Interviewer: Which surface of the target does this antibody Fv cover?

Designer: The target is a DUF4162 domain-containing protein. The Fv covers strands bearing both hydrophobic and acidic side chains, the neighbouring loops, and helices including the C-terminal one. All structures are computed, and every effect reflects a prediction about the interface rather than a measurement.

Interviewer: The target sequence is: MFSTHILPEVEATCDRILIINKGKIVADGTATTLRQQAQGQDIYHVRIEDGPVEEVRNRIRSLASVESVDILDAGRHRFEVISKPNIPSNRDLFNLSVQHKWVITEMIPFETKLEDIFRDLTMN

The starting Fv, numbered sequentially along each chain, is: VH: EVQLQQSGAELVRPGALVKLSCKASGFDVAGYQIHWVKQRPEQGLELIGWIMAGVGLIIYDPKFQDKASITADTSSNTAYLQLSSLTSEDTAVYYCARRKGLARLYWGQGTTLTVSS VL: DIKMTQSPSSMSASLGESVTITCKASRDVDDYLSWYQQKPWKSPKTLIYYIDALKDGVPSRFSGSGSGQDYSLTISSLESDDTATYYCLQFGSSPLTFGSGTKLELK

The predicted pose of the binder on its target:
């Protein structure tokens, strides 16, 4: 185990992370698993071109993996896509774009920082 | 439709204990962060803590750690805030809120707690 | 913890005027900054999230801007319905922290 002030380096060098507080294991897993536990939902900012904005929004909203979608800038075709808990939507978004011949020019996943997870778990 | 329905106003004596409820509808409380926020009259908003019930994660702001107890009952889809050793400083409106994405909250209607001798 | 310094604490303005409310963070909040409107005896309502994205149904006279540590909410063409207290909220670092609020009154 490494100290939390080097969390970026721990993520790059370790497959398993153990966080110990007051002599007890408070977290045990991979960086991916710990982020999923803290965040609960996969969130993507996507830019989709060559489709009508409202049609793109409506079809994304209808995906089984998607809880909500909001238009961030209609003139630039950006959306915030929030997946249902524990169901990633990125593959469904890709497949939908292929089906309708839309072009994804940007897909940015948002992830909780390991520093915040450590702080939250050690403040209890 | 996402809704958070909070319990009714409470009038209690100093030193007492109170348990406030926040019933969720339109989503499963177990899968989302439920935050509790305190607002005193003419004062700002303070985070008390939050719960992610499905994974057993409960987080408190340090200044509320000895004051507040946050729980949830996933079978009734309800989150709870328990406040102990009440003083006049605990007189406030208490909100529950569900986190939406990275930068939004869905708010309950608030519960007014009055601590009076 | 990130401290959110909001100014002014209160202000008065006339119908049709434009006003700007500022929020300064003690550290960079990575664009995870939201603005809330709270009317008396009501819960806060989201106006703007992620700096400048308007929530569905919020009038376009509300706008947000900023980056890093410095953020602003601008309300153009003030209407009587805009009488409220406005808060910023940062989600960039745990714990979540709020600005102290700006009470807006119309003359």
């Amino acid at each position: 185990m490494f100290s939390t002030h080097i969390l970026p380096e721990v993520e790059a060098t370790c497959d398993r992370i153990l966080i110990i507080n007051k002599g007890k294991i408070v977290a045990d897993g991979t960086a991916t698993t710990l982020r999923q536990q803290a965040q609960g939902q996969d969130i993507y900012h996507v830019r989709i071109e060559d489709g009508p904005v409202e049609e793109v929004r409506n079809r994304i909203r209808s995906l089984a993996s998607v809880e909500s979608v909001d238009i961030l800038d209609a003139g630039r075709h950006r959306f915030e896509v929030i997946s249902k808990p524990n169901i990633p939507s990125n593959r469904d978004l890709f497949n939908l774009s292929v089906q309708h011949k839309w072009v994804i020019t940007e897909m940015i996943p948002f992830e909780t920082k390991l520093e915040d997870i450590f702080r939250d778990l050690t403040m209890n | 439709e996402v809704q958070l329905q909070q319990s009714g106003a409470e009038l209690v004596r100093p030193g007492a204990l109170v348990k406030l409820s926040c019933k969720a509808s339109g989503f499963d409380v177990a899968g989302y962060q439920i935050h509790w926020v305190k607002q005193r009259p003419e004062q700002g908003l303070e985070l008390i803590g939050w719960i992610m019930a499905g994974v057993g994660l409960i987080i408190y702001d340090p200044k509320f750690q000895d004051k507040a107890s946050i729980t949830a009952d996933t079978s009734s889809n309800t989150a709870y805030l328990q406040l102990s050793s009440l003083t006049s400083e605990d007189t406030a409106v208490y909100y529950c809120a569900r986190r939406k994405g990275l930068a939004r909250l869905y708010w309950g209607q608030g519960t007014t707690l009055t601590v009076s001798s | 913890d990130i401290k959110m310094t909001q100014s002014p604490s209160s202000m008065s303005a006339s119908l049709g005027e434009s006003v700007t409310i500022t929020c300064k963070a003690s550290r960079d909040v990575d664009d995870y900054l939201s603005w809330y409107q709270q009317k008396p005896w009501k819960s806060p309502k989201t106006l703007i999230y992620y700096i400048d994205a308007l929530k569905d149904g919020v009038p376009s006279r509300f706008s947000g801007s900023g980056s890093g540590q410095d953020y602003s909410l601008t309300i153009s063409s003030l209407e009587s319905d805009d009488t409220a207290t406005y808060y910023c909220l940062q989600f960039g670092s745990s714990p979540l922290t709020f600005g102290s609020g700006t009470k807006l009154e119309l003359k």

Call the best design so far the parent. What do heavy-chain I59L and light-chain G92W and S94R do to the interaction?

Designer: They are predicted to loosen it. In the parent, heavy-chain I59 rests on target D120, which light-chain S94 hydrogen-bonds. Tryptophan and arginine may crowd that helix, but no reliable pose emerges to confirm this.

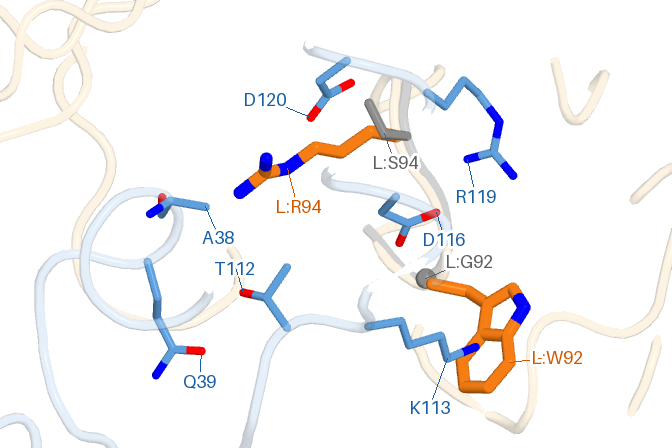
Light-chain S94R and G92W overlaid on the parent's pose near target K113, D116 and D120, with old side chains gray, new ones orange and target residues blue. In every panel, a dashed line is a polar contact in that particular model; some don't hold up in repeat predictions, and the text doesn't count them.

Interviewer: Is binding lost with heavy-chain G31Q and light-chain S93G?

Designer: No, predicted binding improves, and this becomes the parent. Glutamine packs against target P85, which glycine only grazed, while light-chain position 93 stays marginal. The added packing may explain the gain, though neither substitution is isolated.

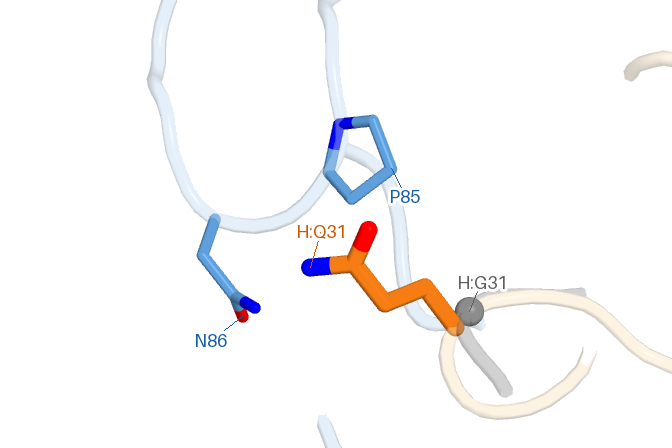
Heavy-chain G31Q beside target P85 and N86.

Interviewer: Suppose heavy-chain Q31M and V55A were present. Would this be a poorer binder?

Designer: No, it is predicted to be about as good, so the parent stays. Methionine covers target P85 as glutamine did, and alanine settles against target Q37 without evident benefit.

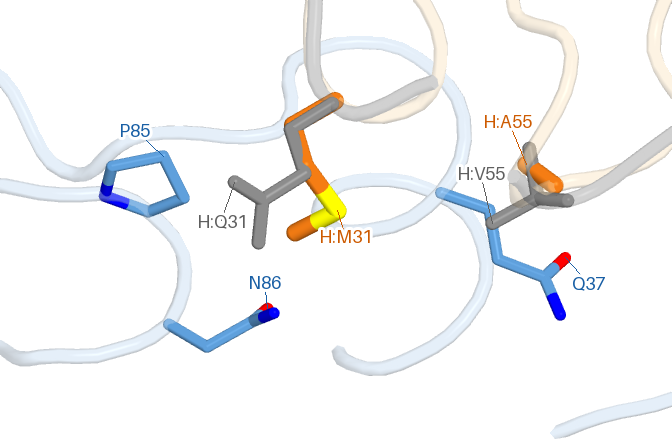
Heavy-chain Q31M and V55A with target Q37, P85 and N86.

Interviewer: After light-chain S94G and P95F, does it bind more or less avidly?

Designer: More avidly, by prediction, and both carry forward. Serine's hydrogen bonds to target R119 and D120 disappear, but phenylalanine lies against target I117 and D120, where proline merely brushed R119. The pose shifts; glycine's flexibility may help seat the ring.

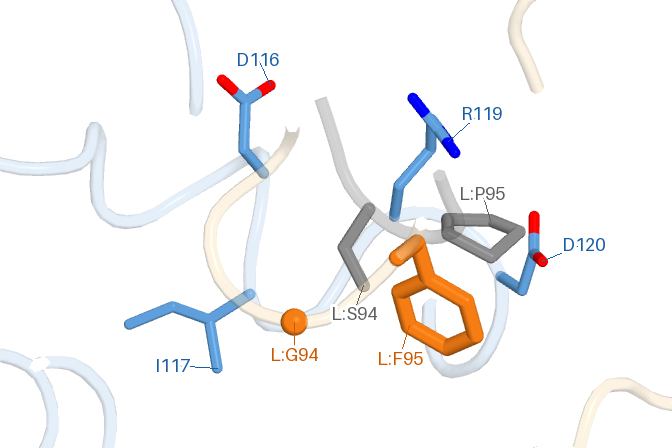
Light-chain S94G and P95F near target I117, R119 and D120, with the old binder overlaid on the new pose.

Interviewer: Do heavy-chain Q31I, Q33T and I58H weaken or strengthen binding?

Designer: They greatly weaken predicted binding. Isoleucine still covers target P85, and histidine gives up only glancing contacts. Threonine, however, loses glutamine's hydrogen bond to the target A38 backbone, and the pose moves. Its shorter reach is a plausible cause.

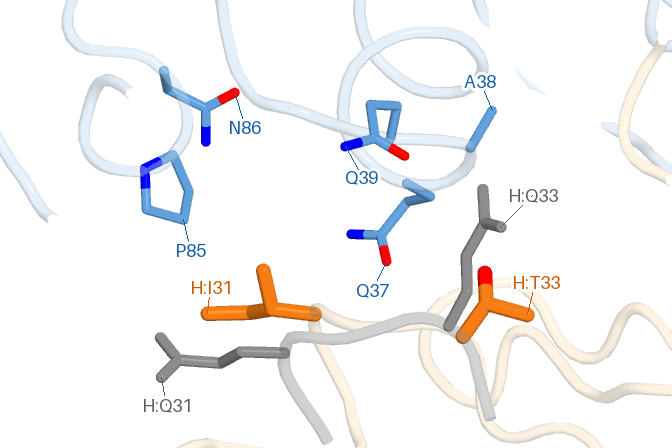
Heavy-chain Q31I and Q33T with target A38 and P85.

Interviewer: What do heavy-chain Y32T and G56Y do to the interaction?

Designer: They loosen the modelled interaction sharply. Heavy-chain Y32 lay against target Q41, E67 and P85 and hydrogen-bonded E67; threonine keeps none of this. The new tyrosine only skims target A27 to G29. The binder shifts, also losing the salt bridge from heavy-chain R98 to target E67.

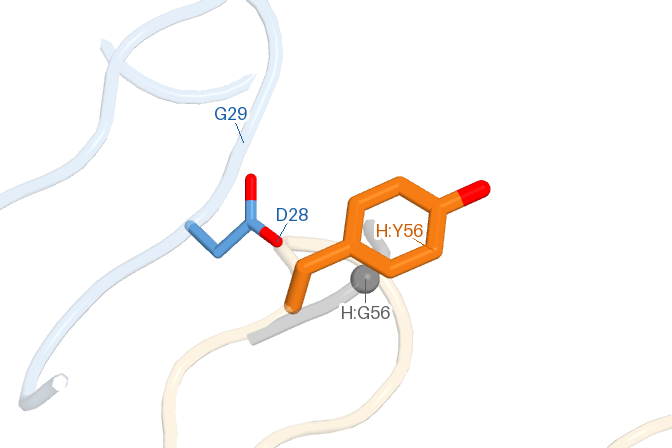
Heavy-chain G56Y near target D28 and G29.

Interviewer: Is binding lost with heavy-chain L102F and light-chain Y32R and F91G?

Designer: No, it is predicted to be preserved, and the parent stays. The new phenylalanine keeps leucine's contacts with target I43 and F110 but not Q39. Arginine replaces tyrosine against target F110, and light-chain position 91 has no lasting target contact either way.

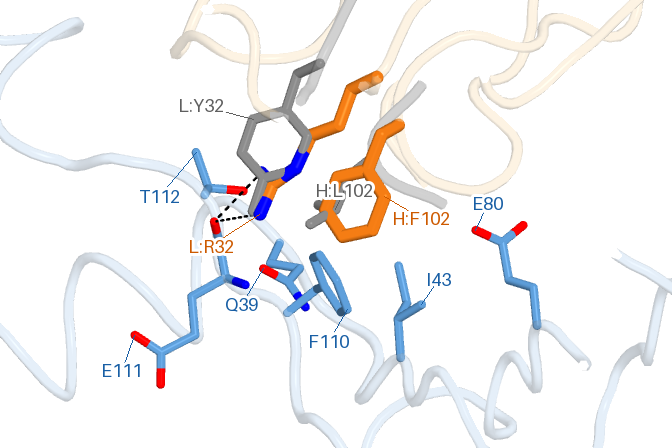
Heavy-chain L102F and light-chain Y32R around target I43 and F110.

Interviewer: Would heavy-chain W50I and G101W with light-chain F95Y make a poorer binder?

Designer: Yes, a far poorer one in the prediction, with no dependable pose. In the parent, heavy-chain W50 meets target A38, and light-chain F95 meets target I117 and D120. Heavy-chain G101 lies close to target I43 and I82, where tryptophan may not fit, but any of the three could contribute.

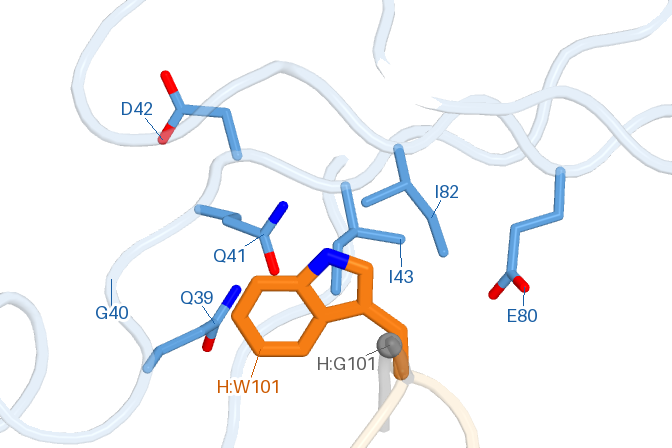
Heavy-chain G101W overlaid on the parent's pose near target I43 and I82.

Interviewer: After light-chain Y32N and Y49M, is binding more or less avid?

Designer: Apparently neither; computed binding looks unchanged, so neither is kept. Asparagine largely lets go of target F110, and methionine meets target D70 where tyrosine met L72. Two salt bridges vanish as the pose shifts, but light-chain Y50 reaches target F110, perhaps compensating.

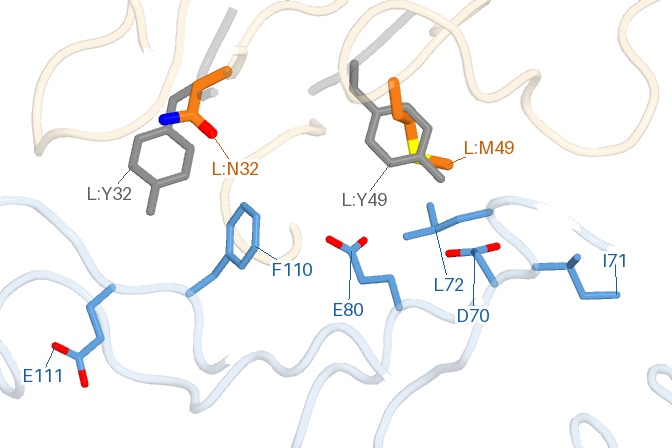
Light-chain Y49M and Y32N with target D70, L72 and F110.

Interviewer: Do light-chain D31G and F95W weaken or strengthen binding?

Designer: Neither; predicted binding is steady and the parent stands. Aspartate had only a faint contact with target F110 to lose. Tryptophan trades target I117 and D120 for R119, keeping an aromatic ring on the same helix.

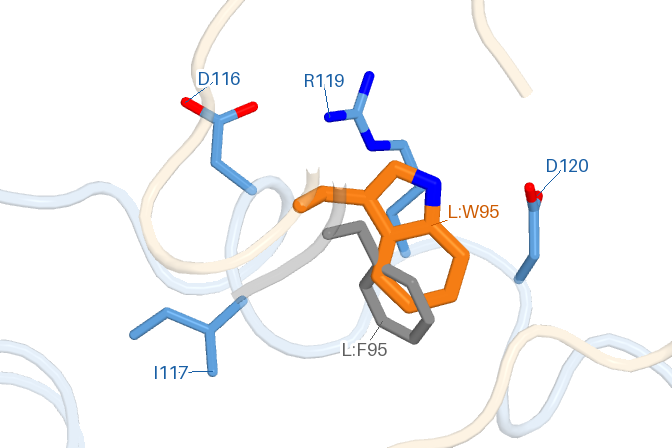
Light-chain F95W beside target I117, R119 and D120.

Interviewer: What do heavy-chain L102F and light-chain Y32R and A53V do to the interaction?

Designer: They tighten it in the model, giving a new parent. In a shifted pose, phenylalanine adds target E111 and T112 to leucine's contacts. Arginine lies on target F110 and hydrogen-bonds the E111 backbone, while valine packs against target L72, which alanine scarcely reached. The first two substitutions were neutral alongside light-chain F91G, so adding valine, retaining F91, or both seem to matter.

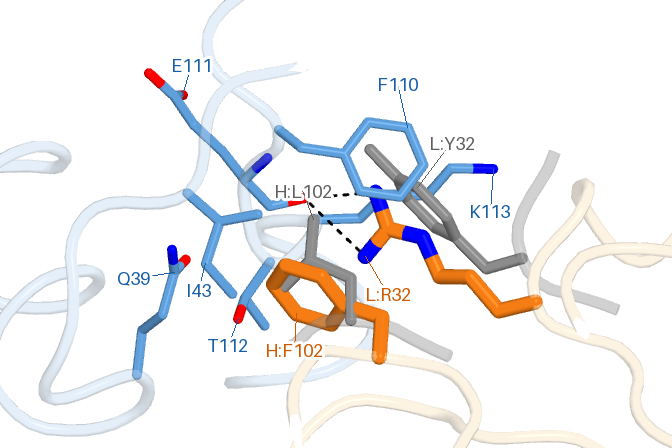
Heavy-chain L102F and light-chain Y32R with target I43, F110, E111 and T112.

Interviewer: Is binding lost with heavy-chain Q33E and G54E?

Designer: Yes, predicted binding falls steeply and the pose changes. Heavy-chain E54 only grazes target N86, while heavy-chain E33 loses the hydrogen bond to the target A38 backbone. Glutamate matches glutamine's length but cannot donate a hydrogen bond, which may be the problem.

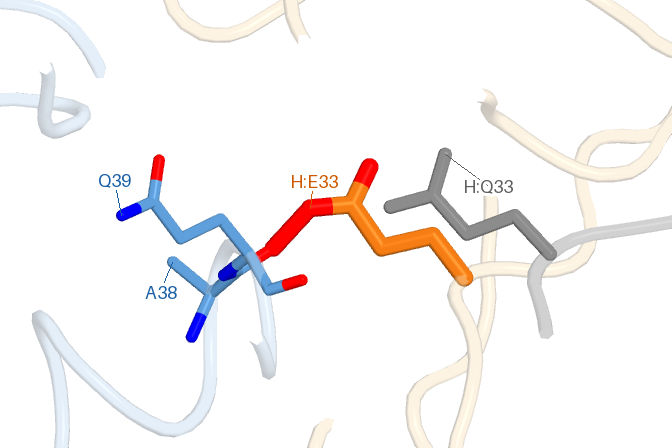
Heavy-chain Q33E beside target A38 and Q39.

Interviewer: Suppose heavy-chain Q33E and M52K came with light-chain F91G. A poorer binder?

Designer: Yes, a poorer one is predicted. Lysine hydrogen-bonds the target Q39 backbone, where methionine made only slight contacts nearby, and light-chain position 91 remains out of contact. But the bond to target A38 goes again, and heavy-chain F102 loses some packing as the binder moves.

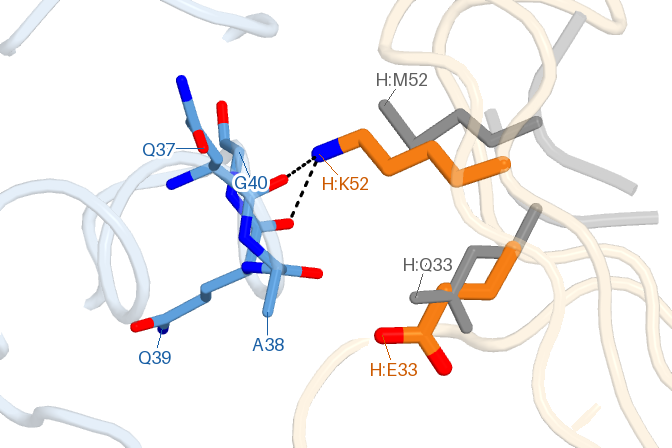
Heavy-chain M52K and Q33E along target Q37 to G40.

Interviewer: After light-chain V29Y and D52S, does it bind more or less avidly?

Designer: Neither, by prediction, so the parent remains. Unlike valine, tyrosine reaches target D116 and hydrogen-bonds D120; light-chain position 52 stays uninvolved. Losses elsewhere, including heavy-chain W50 against target D120, may cancel that gain.

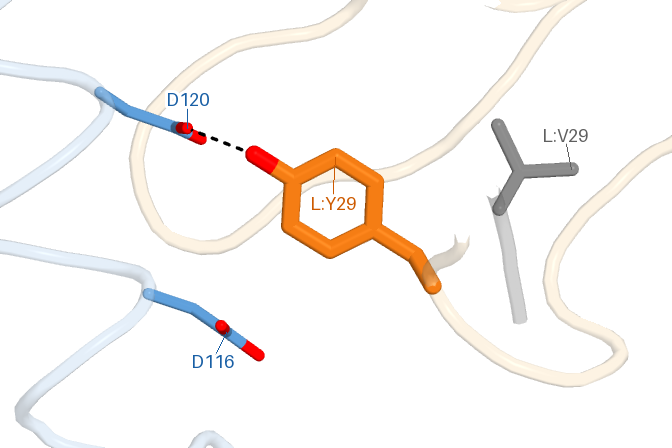
Light-chain V29Y with target D116 and D120.

Interviewer: Do heavy-chain L57S and G101A weaken or strengthen binding?

Designer: They weaken modelled binding severely, leaving no trustworthy pose. Leucine only brushed target L121, and glycine target I43 and I82, so contacts explain little. Both designs replacing this glycine fare badly, suggesting that the loop needs its small size or backbone freedom.

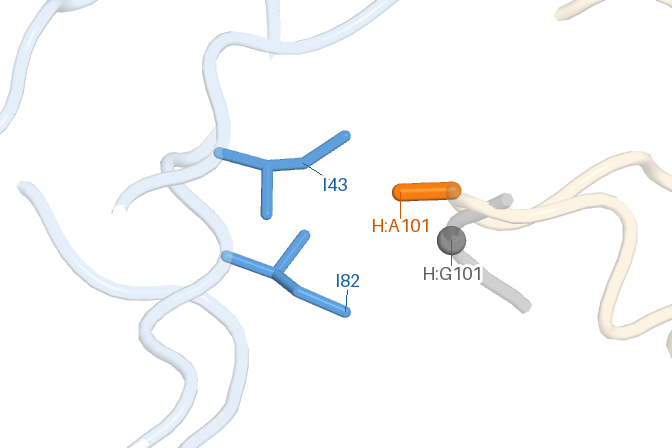
Heavy-chain G101A near target I43 and I82.

Interviewer: What do heavy-chain M52K and G54E do to the interaction?

Designer: Nothing notable; the predicted interaction holds, as does the parent. Lysine adds hydrogen bonds to the backbone of target Q37 and Q39, and glutamate skims target N86. Their tolerance here points to heavy-chain Q33E as the likely liability in the earlier combinations.

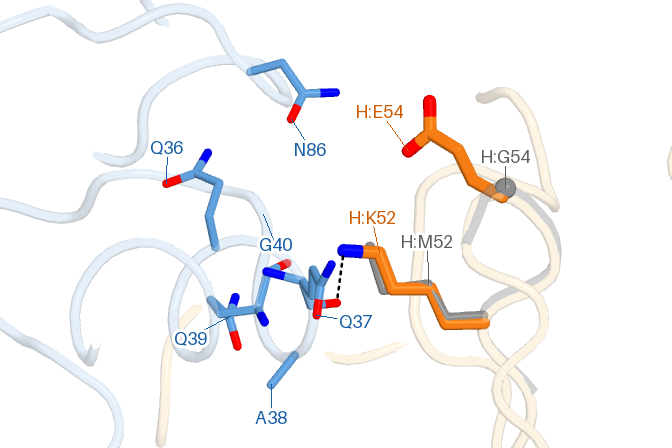
Heavy-chain M52K and G54E with target Q37, Q39 and N86.

Interviewer: Which design is best overall?

Designer: The one combining heavy-chain G31Q and L102F with light-chain Y32R, A53V, S93G, S94G and P95F. It has a confidently modelled interface and is predicted to bind far better than the start.

Its sequence is: VH: EVQLQQSGAELVRPGALVKLSCKASGFDVAQYQIHWVKQRPEQGLELIGWIMAGVGLIIYDPKFQDKASITADTSSNTAYLQLSSLTSEDTAVYYCARRKGFARLYWGQGTTLTVSS VL: DIKMTQSPSSMSASLGESVTITCKASRDVDDRLSWYQQKPWKSPKTLIYYIDVLKDGVPSRFSGSGSGQDYSLTISSLESDDTATYYCLQFGGGFLTFGSGTKLELK

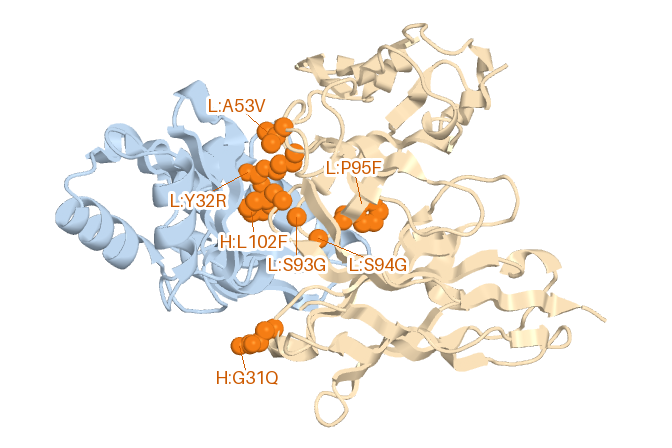
The final complex, with the target pale blue, the binder pale orange and substituted side chains as orange spheres.

Interviewer: What does this target want from a binder?

Designer: The predictions favor hydrophobic cover for target I43, F110 and L72, supplied by heavy-chain F102 and light-chain Y50 and V53, with light-chain R32 alongside. On the C-terminal helix they favor an aromatic at light-chain 95, preceded by glycine. Since substitutions came in groups, these individual roles are inferred.

On the heavy chain, they favor glutamine or methionine at 31 against target P85, tyrosine at 32, and glutamine at 33 for the target A38 backbone. Basic heavy-chain R98, K100 and R104 complement acidic target E67, D70 and E80.

They disfavor shortening or charging heavy-chain Q33, shrinking heavy-chain Y32, enlarging heavy-chain G101, and possibly bulk at light-chain 92 and 94. Extra hydrogen bonds alone need not improve predicted binding.